# Editing a nanobody against SecB

The target was the bacterial protein-export chaperone SecB.

Target sequence: MPALLDIDEYFVEELTVKSNPQYVKEASEGGEVGISFDIKRKGKEPLFMISMSIKINKSKETFSLVPYRLSLKINGFFSFPEGTDEETIKKMIGLNGLVILYGIARGVVAQATANCLHGKFILPSMNFVELVKKKAHPSKKPSHKKSRKKSG

Starting nanobody, numbered sequentially rather than by an antibody scheme: QVQLQESGGGLVQAGGSLRLSCAASGRTISNYIMGWFRKAPGKEREFVAAINTSGSSAYYADSVKGRFAFSRDNAKNTVYLQMNSLKPEDTAVYYCVALEVNRYGLNDPDDILYWGQGTQVTVSS

Folding the sequences together gives this model.
């Protein structure tokens, strides 16, 4: 049986890539990947937009240790057949939708880095069940401005 | 969570040598990129060296290349920075850092870079 959730369209809102010129290639190096997402529904219709922001090695210090710094903002538009029950919609959009859009993001990043100084970068596999739990139970408030002290 | 403890800093004459150590605890460092940064008074913290997870490749800031050698011993959960031909310009607090490869986080990824407390290196003219 085909899946109920379908992706109708996507677009890249922002993509930046910076290569670290001092880095020596290491096939296993991925660095840190930061992800945020938001899911919006069009009224009462079974139509959704997922917005995903992926940031890799944003800090100057982290970038010194890895091949790339990049930022990607990507949006995906998703639909269910009319008449799909709301319980199914809620379960699938928040998991299957994220998995589909992240898979597209992996392709976008791989293509964008294919001709870069250190070659193709593949985003790591992601446990979206774990990430969704972290968004539901935030334990730490972010600061407005990251001010670095000399301690540490 | 990994904790890092630097040692081996001190006072040395120009042209001399020091070997810094950074012992890790809490987790093994075999899955971490390791690095050294330094902070001199009135200057921003700057990159010194990085080494991949296996220790097969290391790279350096231009200002220390050819004088410093970075190595790791994953069995002892420790990394070393051999500093030769030291100059007064190398005077700084040296920080060991660890970055877990393929780690994920919500929001700000900077939160997963682990820092040691630093060790002072002073090179007299």
């Amino acid at each position: 049986m085909p899946a109920l959730l379908d992706i109708d369209e996507y677009f890249v809102e922002e993509l930046t890539v910076k290569s670290n010129p001092q880095y020596v290639k290491e096939a296993s190096e991925g660095g840190e990947v930061g992800i945020s997402f938001d899911i919006k529904r069009k009224g009462k219709e079974p139509l959704f937009m997922i917005s995903m922001s992926i940031k890799i090695n944003k800090s100057k210090e982290t970038f010194s240790l890895v091949p790339y710094r990049l930022s990607l903002k990507i949006n995906g538009f998703f639909s269910f057949p009319e008449g799909t029950d709301e319980e199914t919609i809620k379960k699938m959009i928040g998991l299957n939708g994220l998995v589909i859009l992240y898979g597209i993001a992996r392709g976008v990043v791989a293509q964008a880095t294919a001709n870069c100084l250190h070659g193709k970068f593949i985003l790591p596999s992601m446990n979206f069940v774990e990430l969704v739990k972290k968004k539901a139970h935030p334990s730490k408030k972010p600061s407005h401005k990251k001010s670095r002290k000399k301690s540490g | 969570q990994v904790q890092l403890q630097e040692s081996g800093g001190g006072l040395v004459q120009a042209g001399g040598s020091l070997r810094l150590s950074c012992a890790a605890s809490g987790r093994t460092i075999s899955n971490y990129i390791m690095g050294w940064f330094r902070k001199a008074p009135g200057k921003e913290r700057e990159f010194v060296a990085a080494i991949n997870t296996s220790g097969s490749s290391a790279y350096y800031a231009d200002s220390v290349k050819g004088r410093f050698a970075f190595s790791r011993d994953n069995a002892k959960n420790t990394v070393y920075l051999q500093m030769n031909s030291l100059k007064p310009e190398d005077t700084a607090v040296y920080y060991c850092v660890a970055l877990e490869v393929n780690r994920y986080g919500l929001n700000d990824p900077d939160d997963i870079l682990y820092w040691g407390q630093g060790t002072q290196v002073t090179v007299s003219s």

All structures and binding changes described here were computed, not measured.

## 1. Leu99Lys + Tyr104Asn

The CDR3 edits Leu99Lys + Tyr104Asn were predicted to weaken binding greatly. In the starting design, which served as the baseline, Leu99 lay against target Gly31, Thr62 and Leu65. Binder Tyr104 covered target Val33, Pro124 and Met126 and hydrogen-bonded to the Ser125 backbone. The variant could not be placed reliably, but both polar replacements probably sacrificed hydrophobic packing.

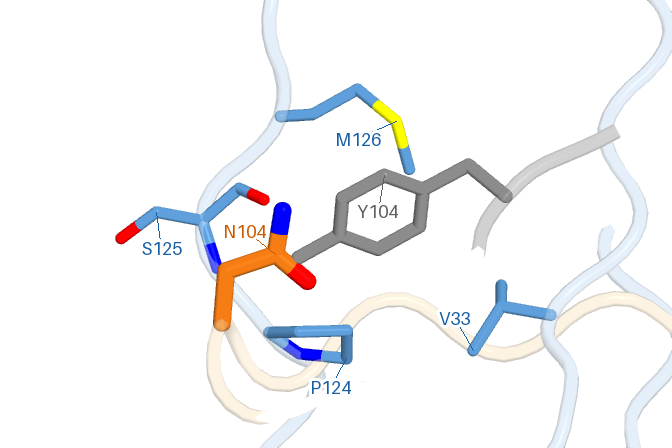
Tyr104Asn overlaid on the baseline pose, with the old side chain gray, the new one orange, and target Val33, Pro124, Ser125 and Met126 blue. Each close-up shows one of several predicted models, with close polar atoms joined by dashes; only those that persist from model to model count as bonds in the text.

## 2. Tyr104Asn + Pro109Met

When CDR3 took on Tyr104Asn + Pro109Met, predicted engagement was severely impaired. Binder Pro109 had rested on target Gly34, and no dependable pose emerged for the variant. Losing the aromatic ring at binder position 104 was a plausible cause of both setbacks, though neither isolated it.

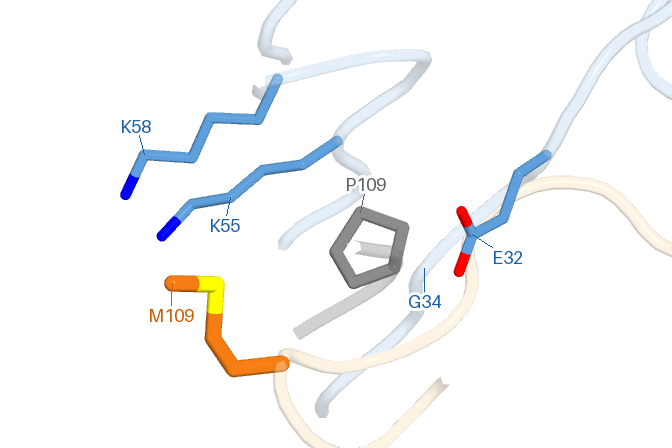
Pro109Met overlaid on the baseline pose near target Glu32, Gly34, Lys55 and Lys58.

## 3. Pro109Asp

With Pro109Asp in CDR3, the nanobody ranked above the baseline in predicted binding. Packing against target Gly34 gave way to a salt bridge with Lys134 and a backbone hydrogen bond to Lys58, suggesting that an acid suited this lysine-flanked spot. Binder Arg103 also gained a backbone pairing with target Gly31, while binder Tyr104 exchanged target Pro124 for Leu131. The edit was kept.

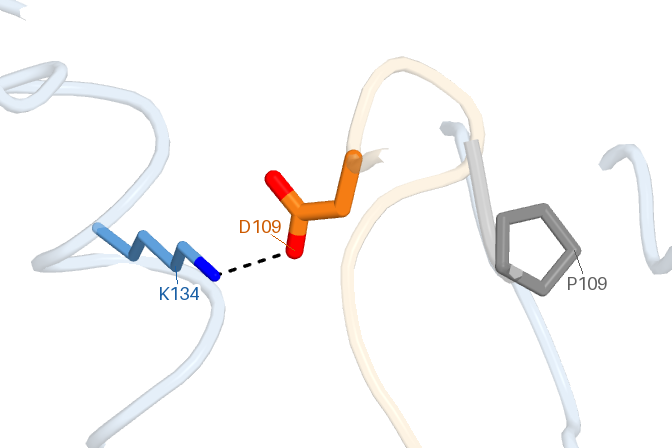
Pro109Asp beside target Lys134, with the old binder overlaid on the new pose.

## 4. Leu106Phe + Asn107Ile

The modeled complex suggested that Leu106Phe + Asn107Ile, both in CDR3, tightened binding. Leucine had touched target Lys134 and Lys135, whereas phenylalanine met helical Leu131. Asparagine had hydrogen-bonded to target strand residues Ile35, Ser36 and Ser53, whereas isoleucine simply leaned on Gly34 and Lys55. Better nonpolar packing may have outweighed the lost bonds, but neither edit could be credited alone. Both entered the baseline.

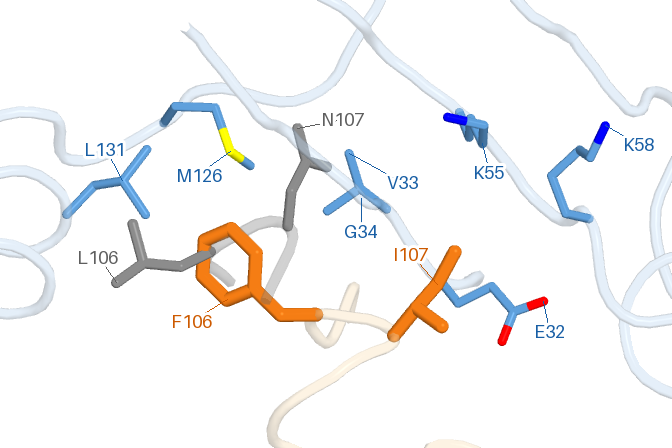
Leu106Phe + Asn107Ile near target Gly34, Lys55 and Leu131, with the old binder overlaid on the new pose.

## 5. Thr53Ser

The predicted interaction between SecB and the Thr53Ser variant suffered badly. This CDR2 threonine had no persistent target contact, and the variant's placement was uncertain. The contacts did not explain why removing a methyl group cost so much.

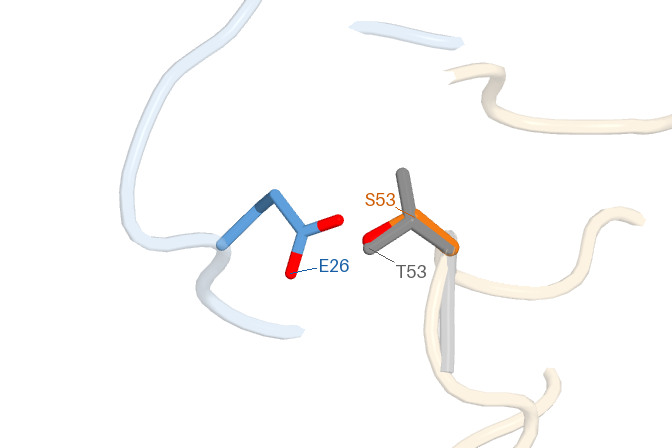
Thr53Ser overlaid on the baseline pose near target Glu26.

## 6. Ile33Arg + Leu113Ala

With Ile33Arg + Leu113Ala, computed binding weakened sharply. In CDR1, isoleucine had grazed target Leu65, while arginine packed against it and hydrogen-bonded to the Gly30 backbone. In CDR3, however, alanine gave up leucine's contact with target Glu61 and only brushed Arg148. Framework Phe37 also lost target Ser64. These losses plausibly outweighed the arginine's gains.

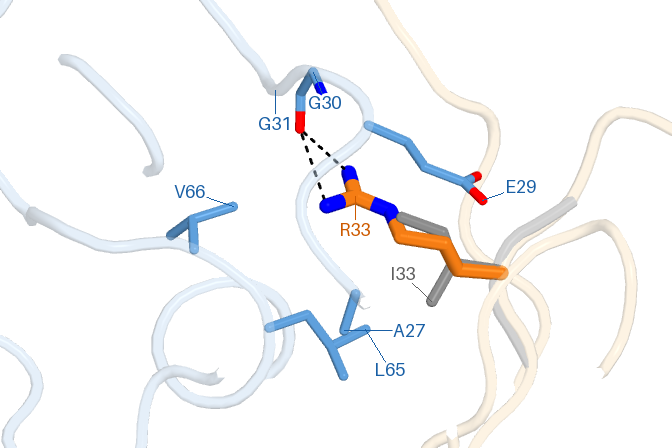
Ile33Arg near target Gly30 and Leu65, with the old binder overlaid on the new pose.

## 7. Gly35Ala + Ile112Thr

Gly35Ala + Ile112Thr, in CDR1 and CDR3 respectively, was predicted to weaken binding substantially. Binder Gly35 had skimmed target Leu65, and binder Ile112 had rested against target Glu32. Without a trustworthy pose, crowding by alanine and poorer packing by threonine both remained guesses.

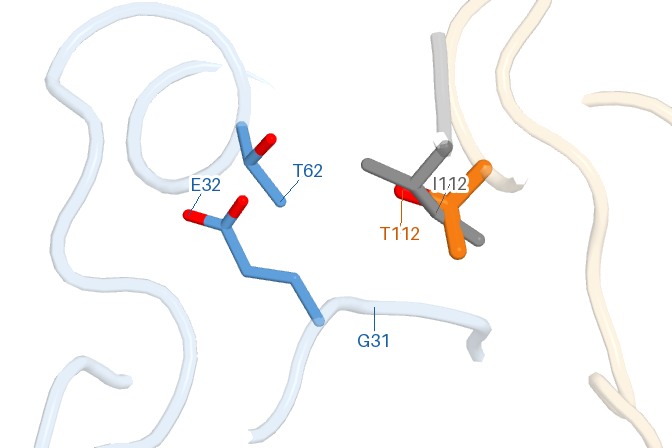
Ile112Thr overlaid on the baseline pose near target Gly31, Glu32 and Thr62.

## 8. Val101His

Once CDR3 carried Val101His, expected engagement was greatly impaired. Valine had made only glancing contact with target loop residues Glu29 and Gly30. The larger, more polar ring may have fitted poorly or reshaped CDR3, but the model was too uncertain to tell.

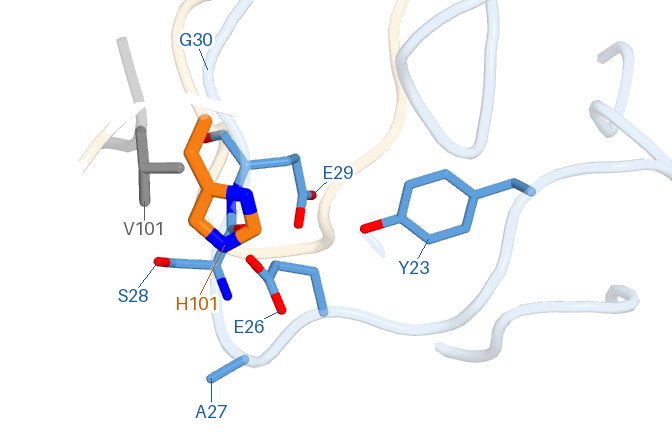
Val101His overlaid on the baseline pose near target Glu29 and Gly30.

## 9. Leu99Phe + Asp108Gly

With Leu99Phe + Asp108Gly in CDR3, predicted binding fell far below the baseline. Leucine had nestled against target Gly31 and Leu65, and aspartate had formed a salt bridge with target Lys141. No convincing complex emerged. Phenylalanine may have been too bulky, while glycine removed a charge and may have loosened the loop.

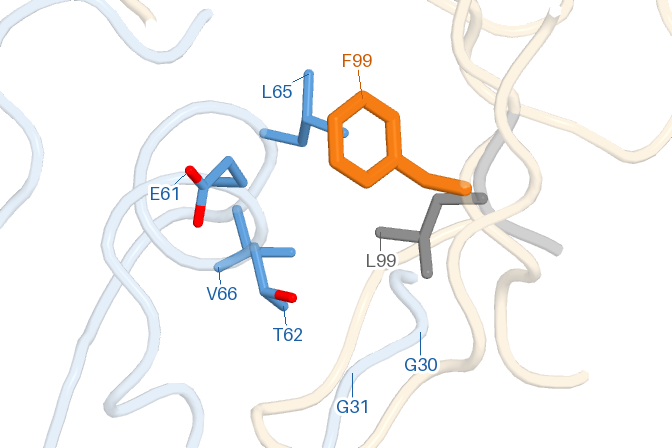
Leu99Phe overlaid on the baseline pose near target Gly31, Thr62 and Leu65.

## 10. Asn102Leu + Asp108Ala

Modeling suggested that Asn102Leu + Asp108Ala in CDR3 loosened binding considerably. Leucine, like asparagine, hardly reached target Glu29 and Gly30. Alanine lost the salt bridge to target Lys141 and merely grazed Gly34, which binder Ile107 no longer packed against. A new bridge from binder Asp109 to target Lys58 apparently could not compensate. Binder Asp108 looked valuable, although it had not been edited alone.

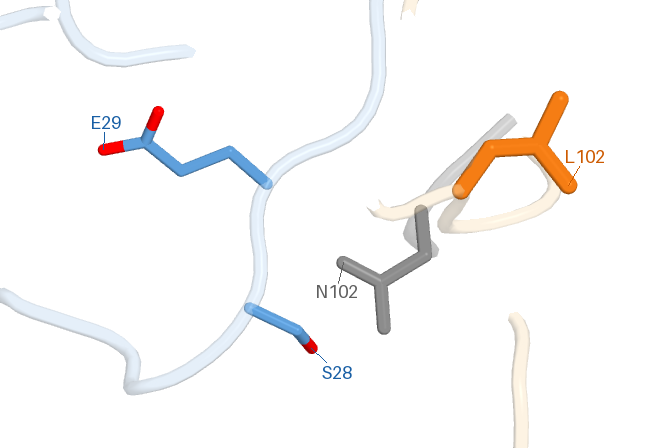
Asn102Leu beside target Ser28 and Glu29.

## 11. Leu99Lys

The computed interaction with the CDR3 variant Leu99Lys suffered heavily. Lysine formed a salt bridge with target Glu32 and touched Thr62 and Val66, but abandoned leucine's packing against Gly31 and Leu65. The new charge pair probably could not repay the lost hydrophobic fit and the cost of drawing lysine out of water.

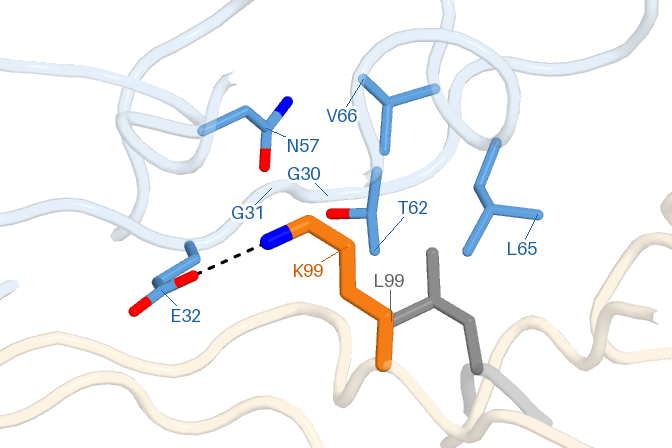
Leu99Lys among target Gly31, Glu32, Thr62, Leu65 and Val66.

## 12. Ala50Leu + Thr53Ser

With Ala50Leu + Thr53Ser in CDR2, predicted binding weakened drastically. Binder Ala50 had sat against target Leu65, where a larger side chain might clash. However, the variant had no reliable pose, and Thr53Ser had already fared very poorly alone, so leucine's role was unclear.

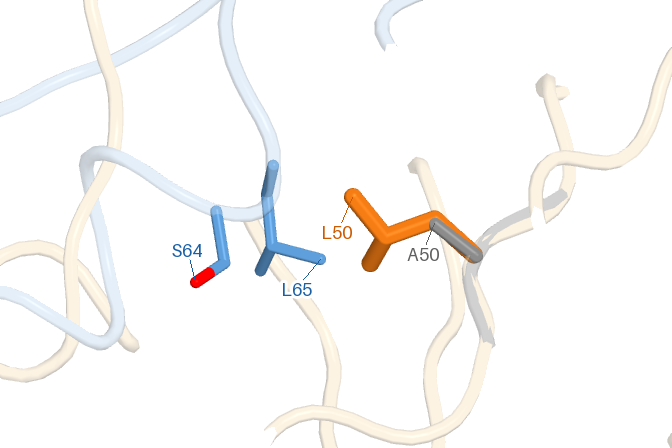
Ala50Leu overlaid on the baseline pose near target Ser64 and Leu65.

## 13. Phe106Asn + Leu113Ala

The CDR3 edits Phe106Asn + Leu113Ala were predicted to weaken binding greatly. Asparagine lost the ring's contact with target Leu131 and scarcely reached Ile35, while alanine let go of target Glu61. The pose shifted, separating binder Phe37 from target Ser64, binder Leu99 from target Leu65, and binder Arg103 from target Gly31. One or both of the large hydrophobic side chains had probably helped seat the nanobody.

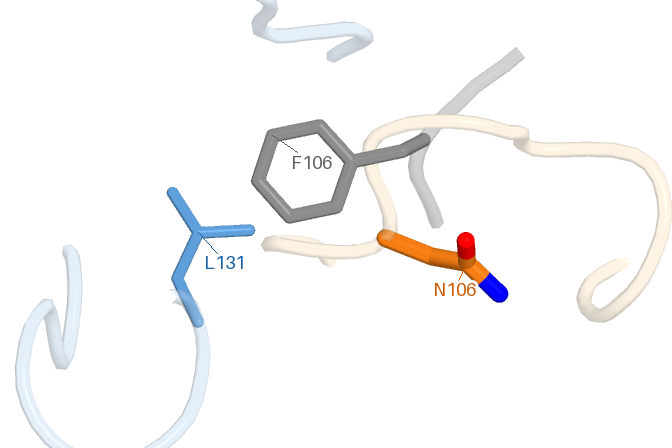
Phe106Asn near target Leu131, with the old binder overlaid on the new pose.

## 14. Asp110Gly + Leu113Pro

When CDR3 took on Asp110Gly + Leu113Pro, modeled engagement was severely impaired. Aspartate had lacked a consistent target partner, whereas leucine had lain against target Glu61. The variant could not be positioned with confidence. Glycine frees a backbone and proline constrains it, so either might have distorted the loop.

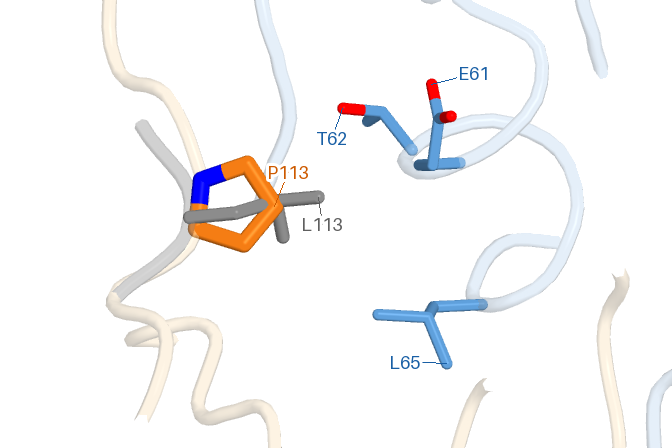
Leu113Pro overlaid on the baseline pose near target Glu61, Thr62 and Leu65.

## 15. Thr53Ser + Ile112Gly

With Thr53Ser + Ile112Gly, the nanobody ranked above the baseline in predicted binding. Unlike threonine, the CDR2 serine hydrogen-bonded to target Glu29 through both backbone and side chain. The CDR3 glycine surrendered isoleucine's contact with target Glu32. Meanwhile, binder Ile33 settled against target Glu29, and binder Asn102 paired backbones with target Gly30.

Thr53Ser alone had fared far worse on this same baseline, so context mattered. Glycine perhaps let CDR3 relax, bringing the other loops closer to SecB. Both edits were kept.

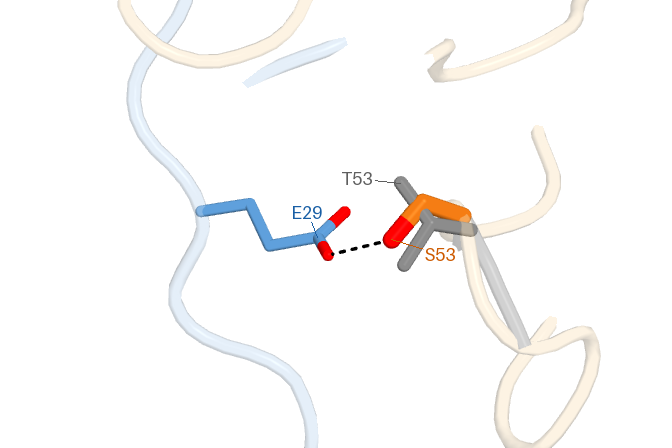
Thr53Ser beside target Glu29, with the old binder overlaid on the new pose.

## 16. Ile107Val + Asp111Phe

The modeled complex suggested that Ile107Val + Asp111Phe in CDR3 loosened binding. In the updated baseline, binder Ile107 paired backbones with target Ile35 and reached Ser53; valine kept the pairing but lost Ser53. Phenylalanine removed aspartate's hydrogen bond to target Ser59, along with its like-charge approach to Glu61, and lay across Glu32, Val33 and Gly34 instead.

Binder Gly112 and Leu113 gained contacts, but binder Asn102 and Asp109 lost backbone bonds to target Gly30 and Lys58, respectively. The added packing apparently did not cover these losses.

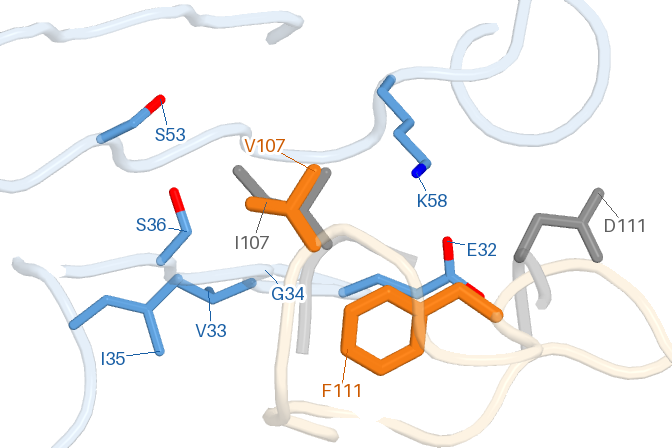
Ile107Val + Asp111Phe near target Glu32, Val33, Gly34, Ile35 and Ser53.

## What SecB wants from a binder

The best design combined Thr53Ser + Leu106Phe + Asn107Ile + Pro109Asp + Ile112Gly. It was predicted to bind far better than the start, with a confidently modeled interface.

Final sequence: QVQLQESGGGLVQAGGSLRLSCAASGRTISNYIMGWFRKAPGKEREFVAAINSSGSSAYYADSVKGRFAFSRDNAKNTVYLQMNSLKPEDTAVYYCVALEVNRYGFIDDDDGLYWGQGTQVTVSS

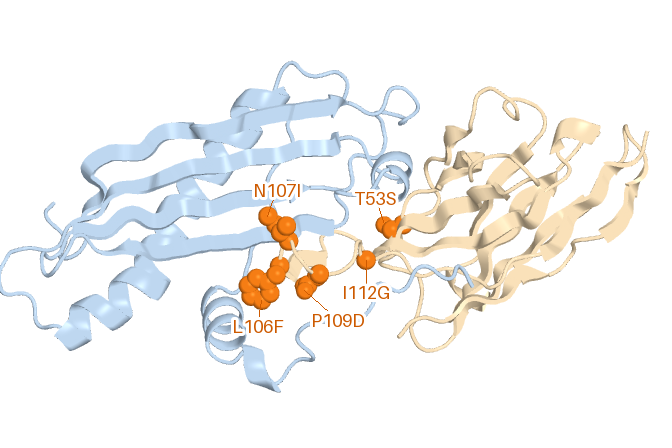
The final complex, with SecB pale blue, the nanobody pale orange and the changed side chains as orange spheres.

The predictions favored a CDR3 whose backbone, through Asn102, Arg103, Gly105 and Ile107, paired with target Gly30, Gly31, Val33 and Ile35. Aromatic side chains at binder positions 104 and 106 covered the patch around target Met126 and Leu131. A second patch, around target Glu61 and Leu65, was held by binder Leu99, Leu113, small Ala50 and aromatic Phe37, Phe47, Tyr59 and Trp115.

Elsewhere in the binder, the predictions favored aspartate at 109, probably also at 108, and serine at 53 when accompanied by glycine at 112. They disfavored lysine at 99 and histidine at 101. Paired edits also argued, less directly, against asparagine at 104 or 106 and against alanine or proline at 113. New salt bridges or hydrogen bonds did not reliably improve predicted binding when established packing was lost with them.